# Mutating a nanobody against chloramphenicol phosphotransferase

Target, chloramphenicol phosphotransferase from Rhizobium leguminosarum: MGVRIVLIGFPGVGKLTIAKELSAMVSAKIVDNHWVNNPILRLLDEDGTAPLPKGIWEFTGPVRQTVLDAITAYAPSANFIFTHAGLEGDERSLRTFQQIAGAAEGCDAVLVPVRLL

Starting nanobody: QVQLVESGGGSVQAGGSLRLSCAASGNTDSIYIMGWFRQGPGKEREGVASIRISDGSTYYTDSVKGRFTISQDNAKNTIYLQMNSLKPEDTAMYFCAGLAVEPFGGFRILLGMYWGRGTQVTVSS

The two are predicted to dock like this:
Amino acid sequence: MGVRIVLIGFPGVGKLTIAKELSAMVSAKIVDNHWVNNPILRLLDEDGTAPLPKGIWEFTGPVRQTVLDAITAYAPSANFIFTHAGLEGDERSLRTFQQIAGAAEGCDAVLVPVRLL
Amino acid sequence: QVQLVESGGGSVQAGGSLRLSCAASGNTDSIYIMGWFRQGPGKEREGVASIRISDGSTYYTDSVKGRFTISQDNAKNTIYLQMNSLKPEDTAMYFCAGLAVEPFGGFRILLGMYWGRGTQVTVSS
């Protein structure tokens, strides 16, 4: 039975630093949210300063789902750590969390959400 | 705050055994996972073994599987690392670490990652 840890916090709160330490502790692989979003966002914005078309976010969810499907197919019992911005009240952040949670439920993995303040 | 104190390090010949202990004090109810890291000469620090306090689930790095065993005594707020069939490659400073969290709704709030000062293990040929 695999563990799916979700580290939630604003940029700059040390999510990746904690992810690396925890990854070593529980023998987990890290899935950084930038690795999922950037293949799409970098098509239009190289440094994060330009406004993005409102519809571009329709494409990041399917990329995330493809990554999650690969985990379910080939490494369902392995441990993973996801990083997530987790903005309160943000519908995209909630959908992202729900997407990760649904994938964990679908392969009987244990979801462990941890917020960094 | 959580304080972690390691003991049990020492020198041993290859093939020997040692048992490390890590005693936790302070806000020990907040500890979710405890475990061991090590750092050998000229190497980066690496995880060795860990245990989730609530249910005893264990994790091991591949190089120690079958040789090292992590265990807990919750009455003493202590974890142990039984190290058997030691090799010169196991020579390192061994650090105890603990991840402390506080439950909040369906989430956990990270309180911190706490570290001991380390205990030296030296395995000679």

Residues are numbered sequentially along each chain, without an antibody numbering scheme. The nanobody initially lay against a target helix bearing Ile18, Glu21, Leu22, Met25 and Val26, while its CDR3 loop paired with the target strand from Val112 to Leu116. All structures and outcomes were computed, and none was tested experimentally. Each step was compared with the parent, the best design up to that point.

## 1. Arg108Tyr

Arg108, in CDR3, lay against target Val112 and Val114 and made backbone hydrogen bonds to Pro113 and Arg115. With Arg108Tyr, predicted binding rose sharply, and the mutant became the parent. Tyrosine kept all these contacts, although binder Tyr32 lost touch with target Val112. The valines probably suited an uncharged, hydrophobic neighbour better than a charged one.

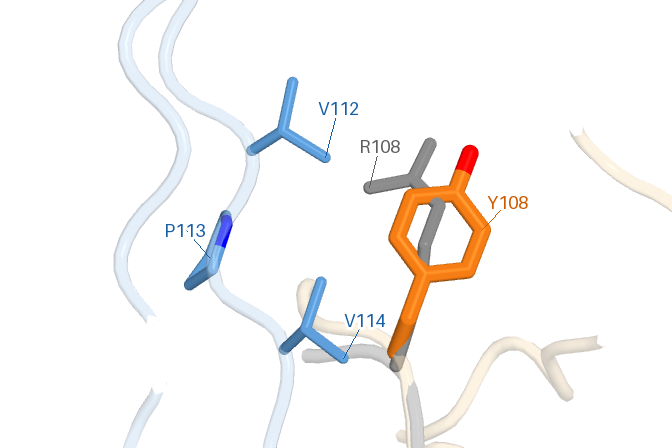
Arg108Tyr beside target Val112, Pro113 and Val114, with the old side chain gray, the new one orange and target residues blue. These views use one predicted model apiece and draw its polar contacts as dashes; some don't hold up in repeat predictions, and the text doesn't count them.

## 2. Leu99Phe

Leu99, in CDR3, touched target Leu22. The predicted effect of Leu99Phe was an improvement, and it was carried forward. The ring reached both Leu22 and Val114, apparently bridging the target's helix and strand. Binder Tyr32, Ile33 and Val101 also gained contacts, while Phe37 lost one with target Glu21.

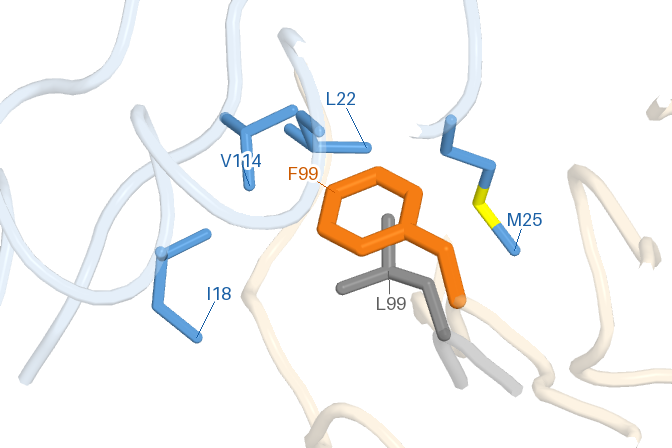
Leu99Phe with target Ile18, Leu22, Met25 and Val114.

## 3. Gly98Asn

Gly98, at the base of CDR3, only grazed target Met25. The Gly98Asn mutant was expected to bind much less avidly than the parent. Asparagine made no better contact, and binder Val101 and Leu110 both lost target Val114, suggesting that a side chain here displaced the loop.

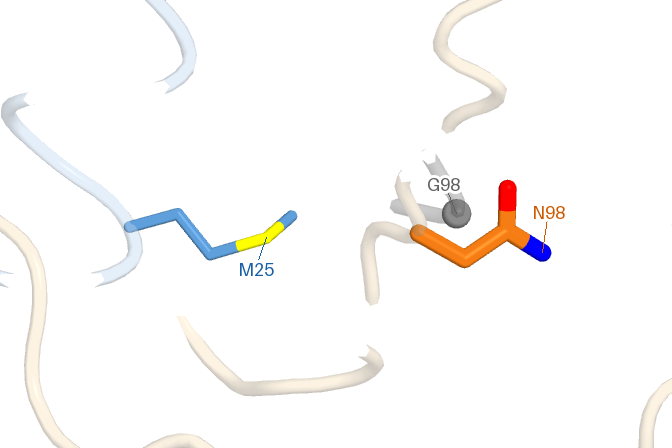
Gly98Asn near target Met25.

## 4. Met113Phe

Binder Met113, in CDR3, rested on target Glu21, Leu22 and Met25. Met113Phe produced no net change in predicted binding and was not retained. Phenylalanine covered the same residues, although binder Leu110 lost target Val114. Either hydrophobic side chain seemed adequate on this helix face.

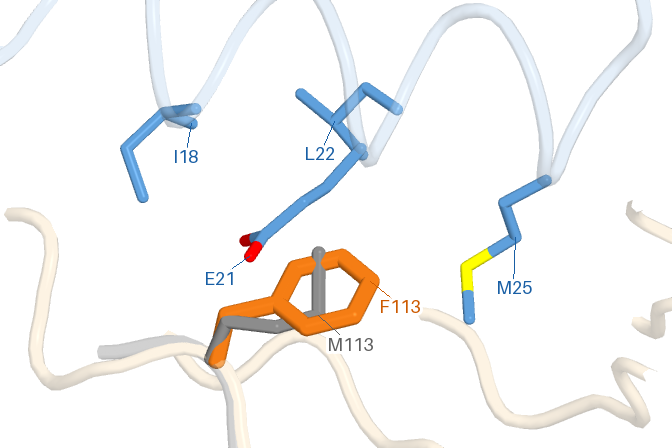
Met113Phe with target Ile18, Glu21, Leu22 and Met25.

## 5. Gly35Lys

Gly35, in CDR1, made only glancing contact with target Met25. With Gly35Lys, predicted binding fell steeply. The mutant could not be placed reliably on the target, so its contacts were unknown. A long, charged side chain may have found no room beside the methionine.

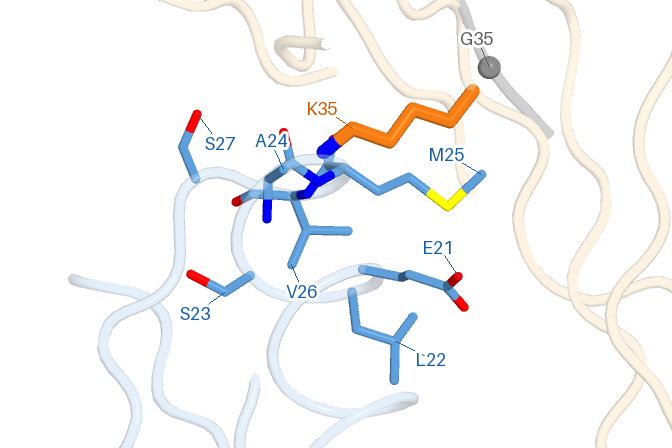
Gly35Lys laid onto the parent's pose, with target residues Glu21 to Ser27.

## 6. Ile33Leu

Ile33, in CDR1, contacted target Met25 and Val26. The computed effect of Ile33Leu was neutral, and the parent stood. Leucine kept only Val26, and binder Met113 lost target Leu22. Similar size and hydrophobicity may have made these shifts inconsequential.

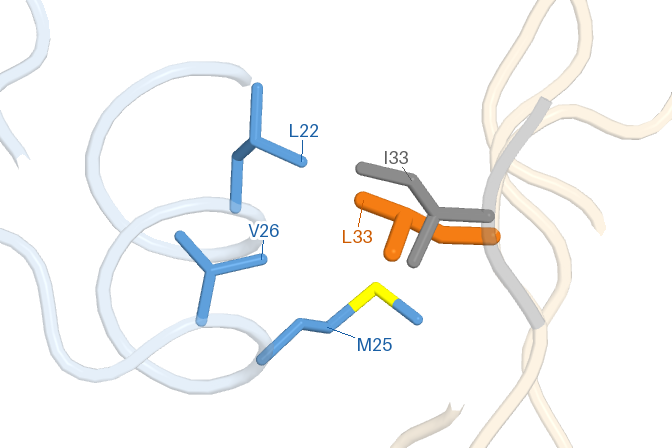
Ile33Leu with target Leu22, Met25 and Val26.

## 7. Phe99Val

Binder Phe99 spanned target Leu22 and Val114. The Phe99Val mutant was predicted to bind less avidly than the parent. Valine reached neither residue and merely brushed Met25. Binder Tyr32, Tyr59 and Val101 also lost contacts, although Phe37 regained target Glu21. Like leucine, valine was probably too small to bridge the gap.

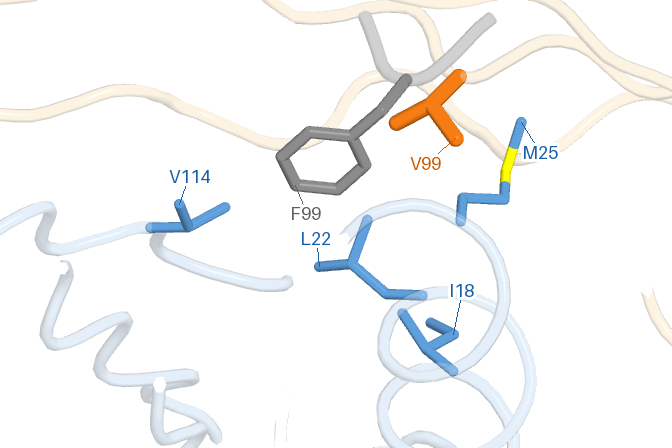
Phe99Val with target Ile18, Leu22, Met25 and Val114.

## 8. Gly35Trp + Phe107Leu

Binder Gly35 lay at the fringe of target Met25, and Phe107, in CDR3, touched target Pro113. Together, Gly35Trp + Phe107Leu produced a large loss in predicted binding. No dependable pose emerged. Crowding at position 35 would agree with step 5, but the two mutations could not be separated.

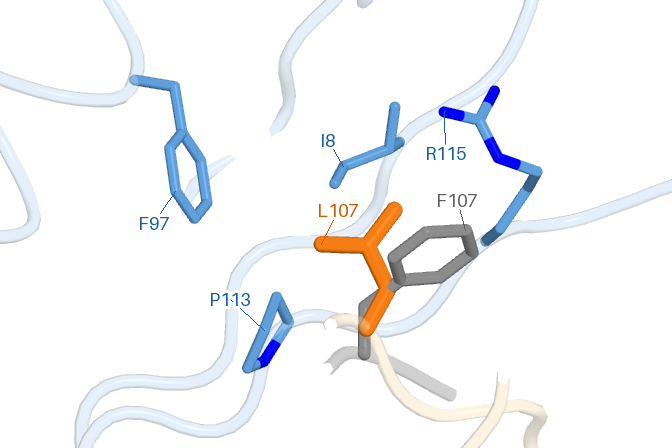
Phe107Leu with target Ile8, Phe97, Pro113 and Arg115.

## 9. Phe99Leu + Ile109Arg

Binder Phe99 contacted target Leu22 and Val114, while Ile109, in CDR3, contacted Arg115 and Leu117. With Phe99Leu + Ile109Arg, modelled binding dropped markedly. Leucine kept only Leu22 and arginine only Leu117, and binder Val101 and Met113 also lost contacts. Undoing step 2 probably explained part of the drop, and placing a positive charge near target Arg115 may have added to it.

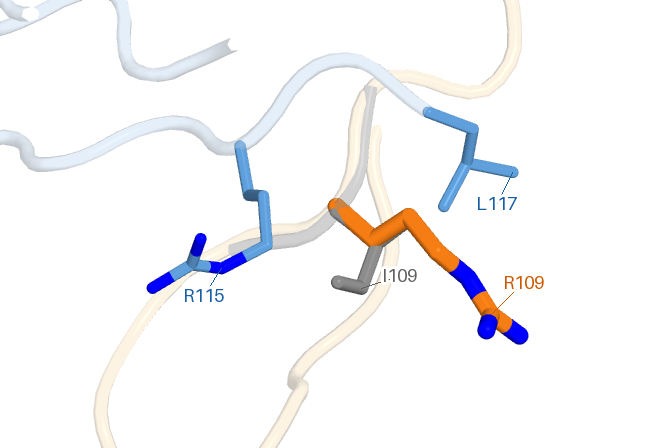
Ile109Arg beside target Arg115 and Leu117.

## 10. Ile33Phe + Tyr59Val

Binder Ile33 touched target Met25 and Val26, and Tyr59, in CDR2, touched Val26 and Asn79. The predicted effect of Ile33Phe + Tyr59Val was an improvement, and the double mutant became the parent. Phe33 added target Ile5 and Leu22 to the existing contacts, while Val59 exchanged Asn79 for Ser27. The ring plausibly filled a hydrophobic recess between helix and sheet, although this step alone could not apportion the gain.

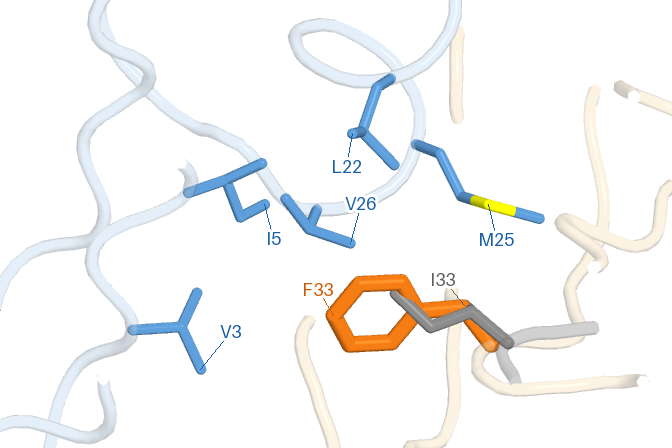
Ile33Phe with target Val3, Ile5, Leu22, Met25 and Val26.

## 11. Phe33Trp + Gly98Trp

Binder Phe33 contacted target Ile5, Leu22, Met25 and Val26, whereas Gly98 scarcely reached Met25. The Phe33Trp + Gly98Trp mutant was expected to bind far less avidly than the parent. Trp33 gained Val3 but lost Leu22 and Met25, Trp98 added no real contact, and binder Arg52 lost target Val110. Either tryptophan may have been too bulky, and position 98 had already proved sensitive.

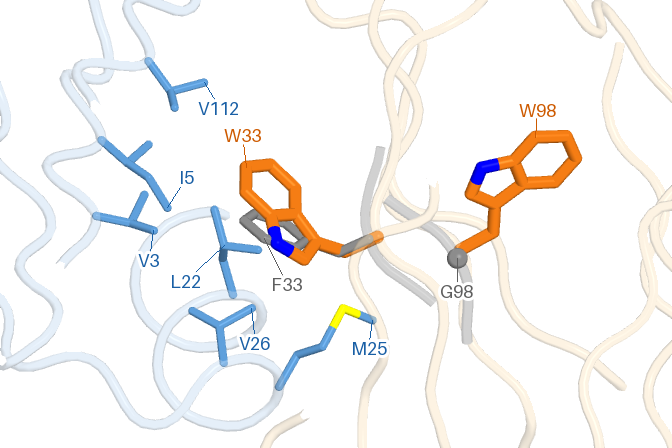
Phe33Trp + Gly98Trp with target Val3, Ile5, Leu22, Met25, Val26 and Val112.

## 12. Tyr32Thr

Tyr32, in CDR1, leaned on target Val112. Tyr32Thr produced a large loss in predicted binding. Threonine made no consistent target contact, while binder Phe33 lost target Leu22 and binder Val59 lost target Val26. The ring may therefore have both covered the valine and steadied the surrounding interface.

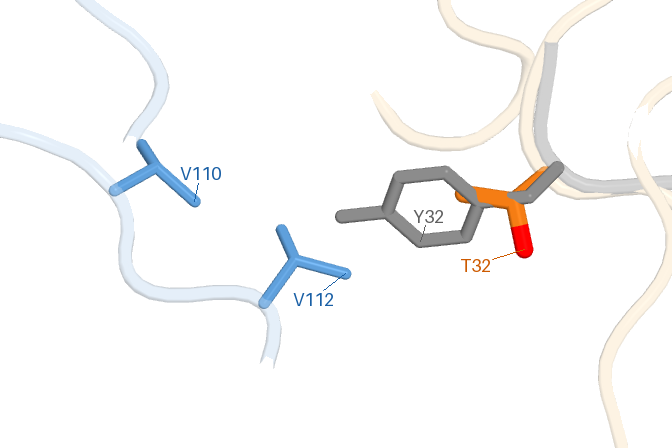
Tyr32Thr near target Val110 and Val112.

## 13. Val59Tyr

Binder Val59 touched target Val26 and Ser27. With Val59Tyr, predicted binding stayed about level, and valine was kept. The restored tyrosine contacted Val3, Val26 and Asn79, and the backbone of binder Tyr60 formed a hydrogen bond to target Ser27. Since this reversion cost nothing apparent, the gain in step 10 was attributable mainly to Phe33.

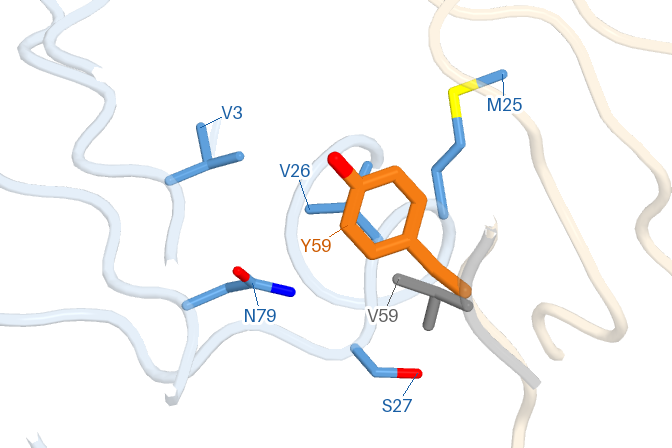
Val59Tyr with target Val3, Met25, Val26, Ser27 and Asn79.

## 14. Tyr32Phe

Binder Tyr32 still rested on target Val112. The computed effect of Tyr32Phe was neutral, leaving the parent unchanged. Phenylalanine preserved that contact, although binder Arg52 lost target Val110. Read alongside step 12, this suggested that the ring mattered and the hydroxyl was dispensable.

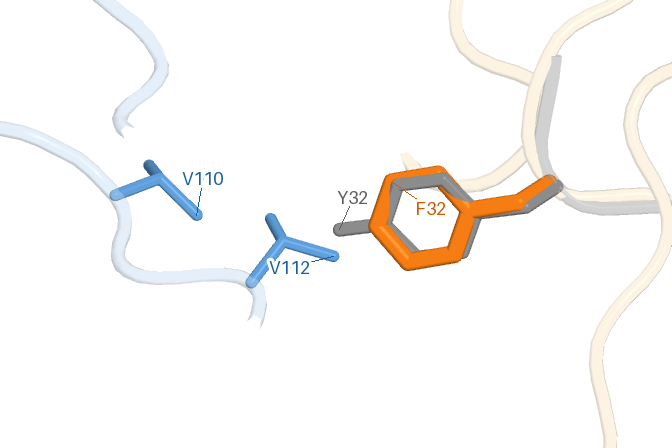
Tyr32Phe near target Val110 and Val112.

## 15. Tyr108Trp + Ile109Trp

Binder Tyr108 covered target Val112, Pro113 and Val114, and Ile109 touched Leu117. The Tyr108Trp + Ile109Trp mutant was predicted to bind less avidly than the parent. Trp108 kept the packing and backbone hydrogen bonds, and Trp109 added Arg115. The contacts thus did not explain the decline, and neither mutation could be singled out.

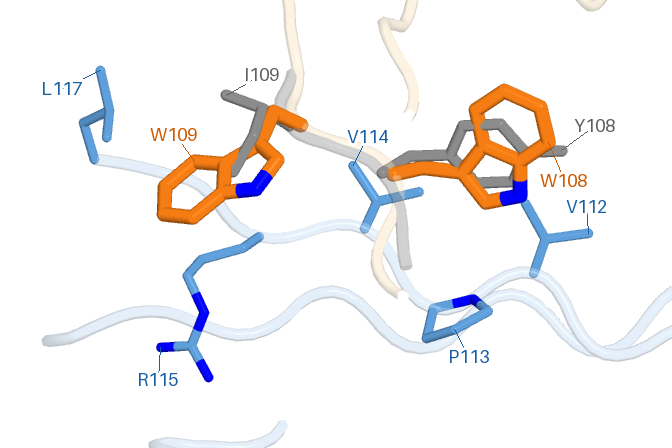
Tyr108Trp + Ile109Trp along target Val112, Pro113, Val114, Arg115 and Leu117.

## 16. Leu110Gly

Leu110, in CDR3, sat against target Ile18, Val114 and Leu116, with a backbone hydrogen bond to Arg115. Leu110Gly produced a large loss in modelled binding. Glycine only skimmed Val114 and Arg115, and the hydrogen bond disappeared. So did the salt bridge from binder Arg45 to target Glu21, along with contacts made by binder Phe33 and Arg52. The leucine probably anchored the loop in a hydrophobic hollow.

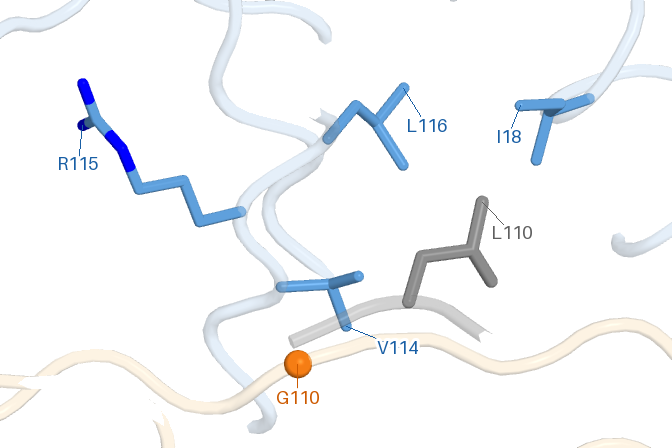
Leu110Gly with target Ile18, Val114, Arg115 and Leu116.

## 17. Tyr108Leu

Binder Tyr108 packed along target Val112 to Val114 and made backbone hydrogen bonds to Pro113 and Arg115. With Tyr108Leu, predicted binding was essentially unchanged, and tyrosine was retained. Leucine kept both hydrogen bonds but packed only against Val114. The gain in step 1 therefore probably came from replacing a charge with a hydrophobic group, with no strict need for a ring.

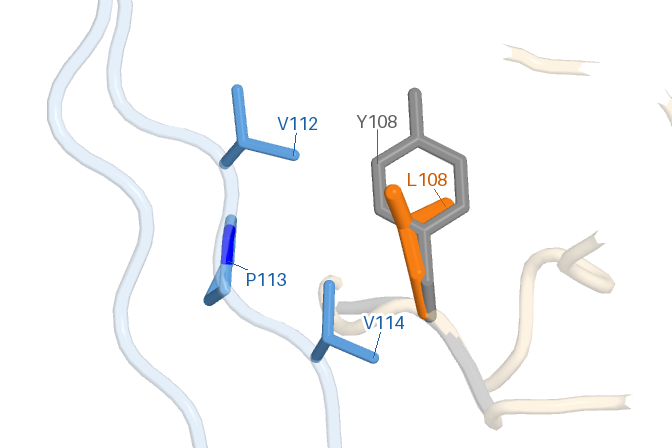
Tyr108Leu beside target Val112, Pro113 and Val114.

## What the predictions favor

The best design came from step 10 and carried Ile33Phe + Tyr59Val + Leu99Phe + Arg108Tyr. It was predicted to bind far better than the starting nanobody, and its interface was modelled with confidence.

Final nanobody: QVQLVESGGGSVQAGGSLRLSCAASGNTDSIYFMGWFRQGPGKEREGVASIRISDGSTVYTDSVKGRFTISQDNAKNTIYLQMNSLKPEDTAMYFCAGFAVEPFGGFYILLGMYWGRGTQVTVSS

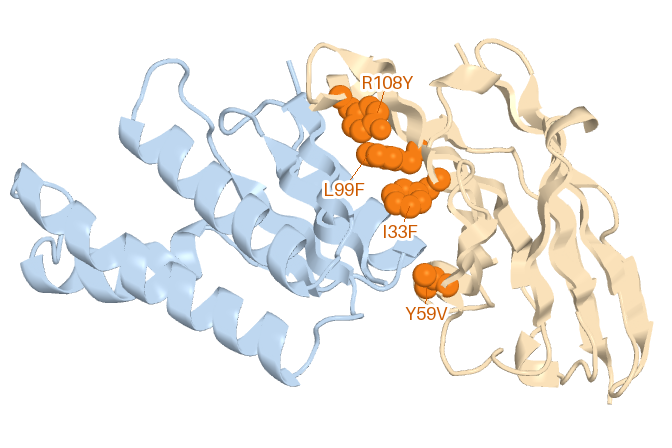
The final complex, with the target pale blue, the binder pale orange and side chains that differ from the start as orange spheres.

The predictions favor hydrophobic packing between the target's helix and sheet, alongside backbone pairing of CDR3 with target Pro113 and Arg115. Phenylalanine was preferred at binder position 33, reaching target Ile5 and Leu22, and at position 99, bridging target Leu22 and Val114. Binder position 110 favored leucine against target Ile18, Val114 and Leu116, and position 32 an aromatic ring over target Val112. Tyrosine or leucine served at binder position 108, valine or tyrosine at 59, and methionine or phenylalanine at 113.

The predictions argue against shrinking binder residues 32, 99 or 110, placing arginine at 108, or replacing the glycines at 35 and 98, where every variant tried fared much worse. Tryptophan at 33, 108 or 109, arginine at 109 and leucine at 107 appeared only in unfavorable pairs, so their individual costs remain uncertain.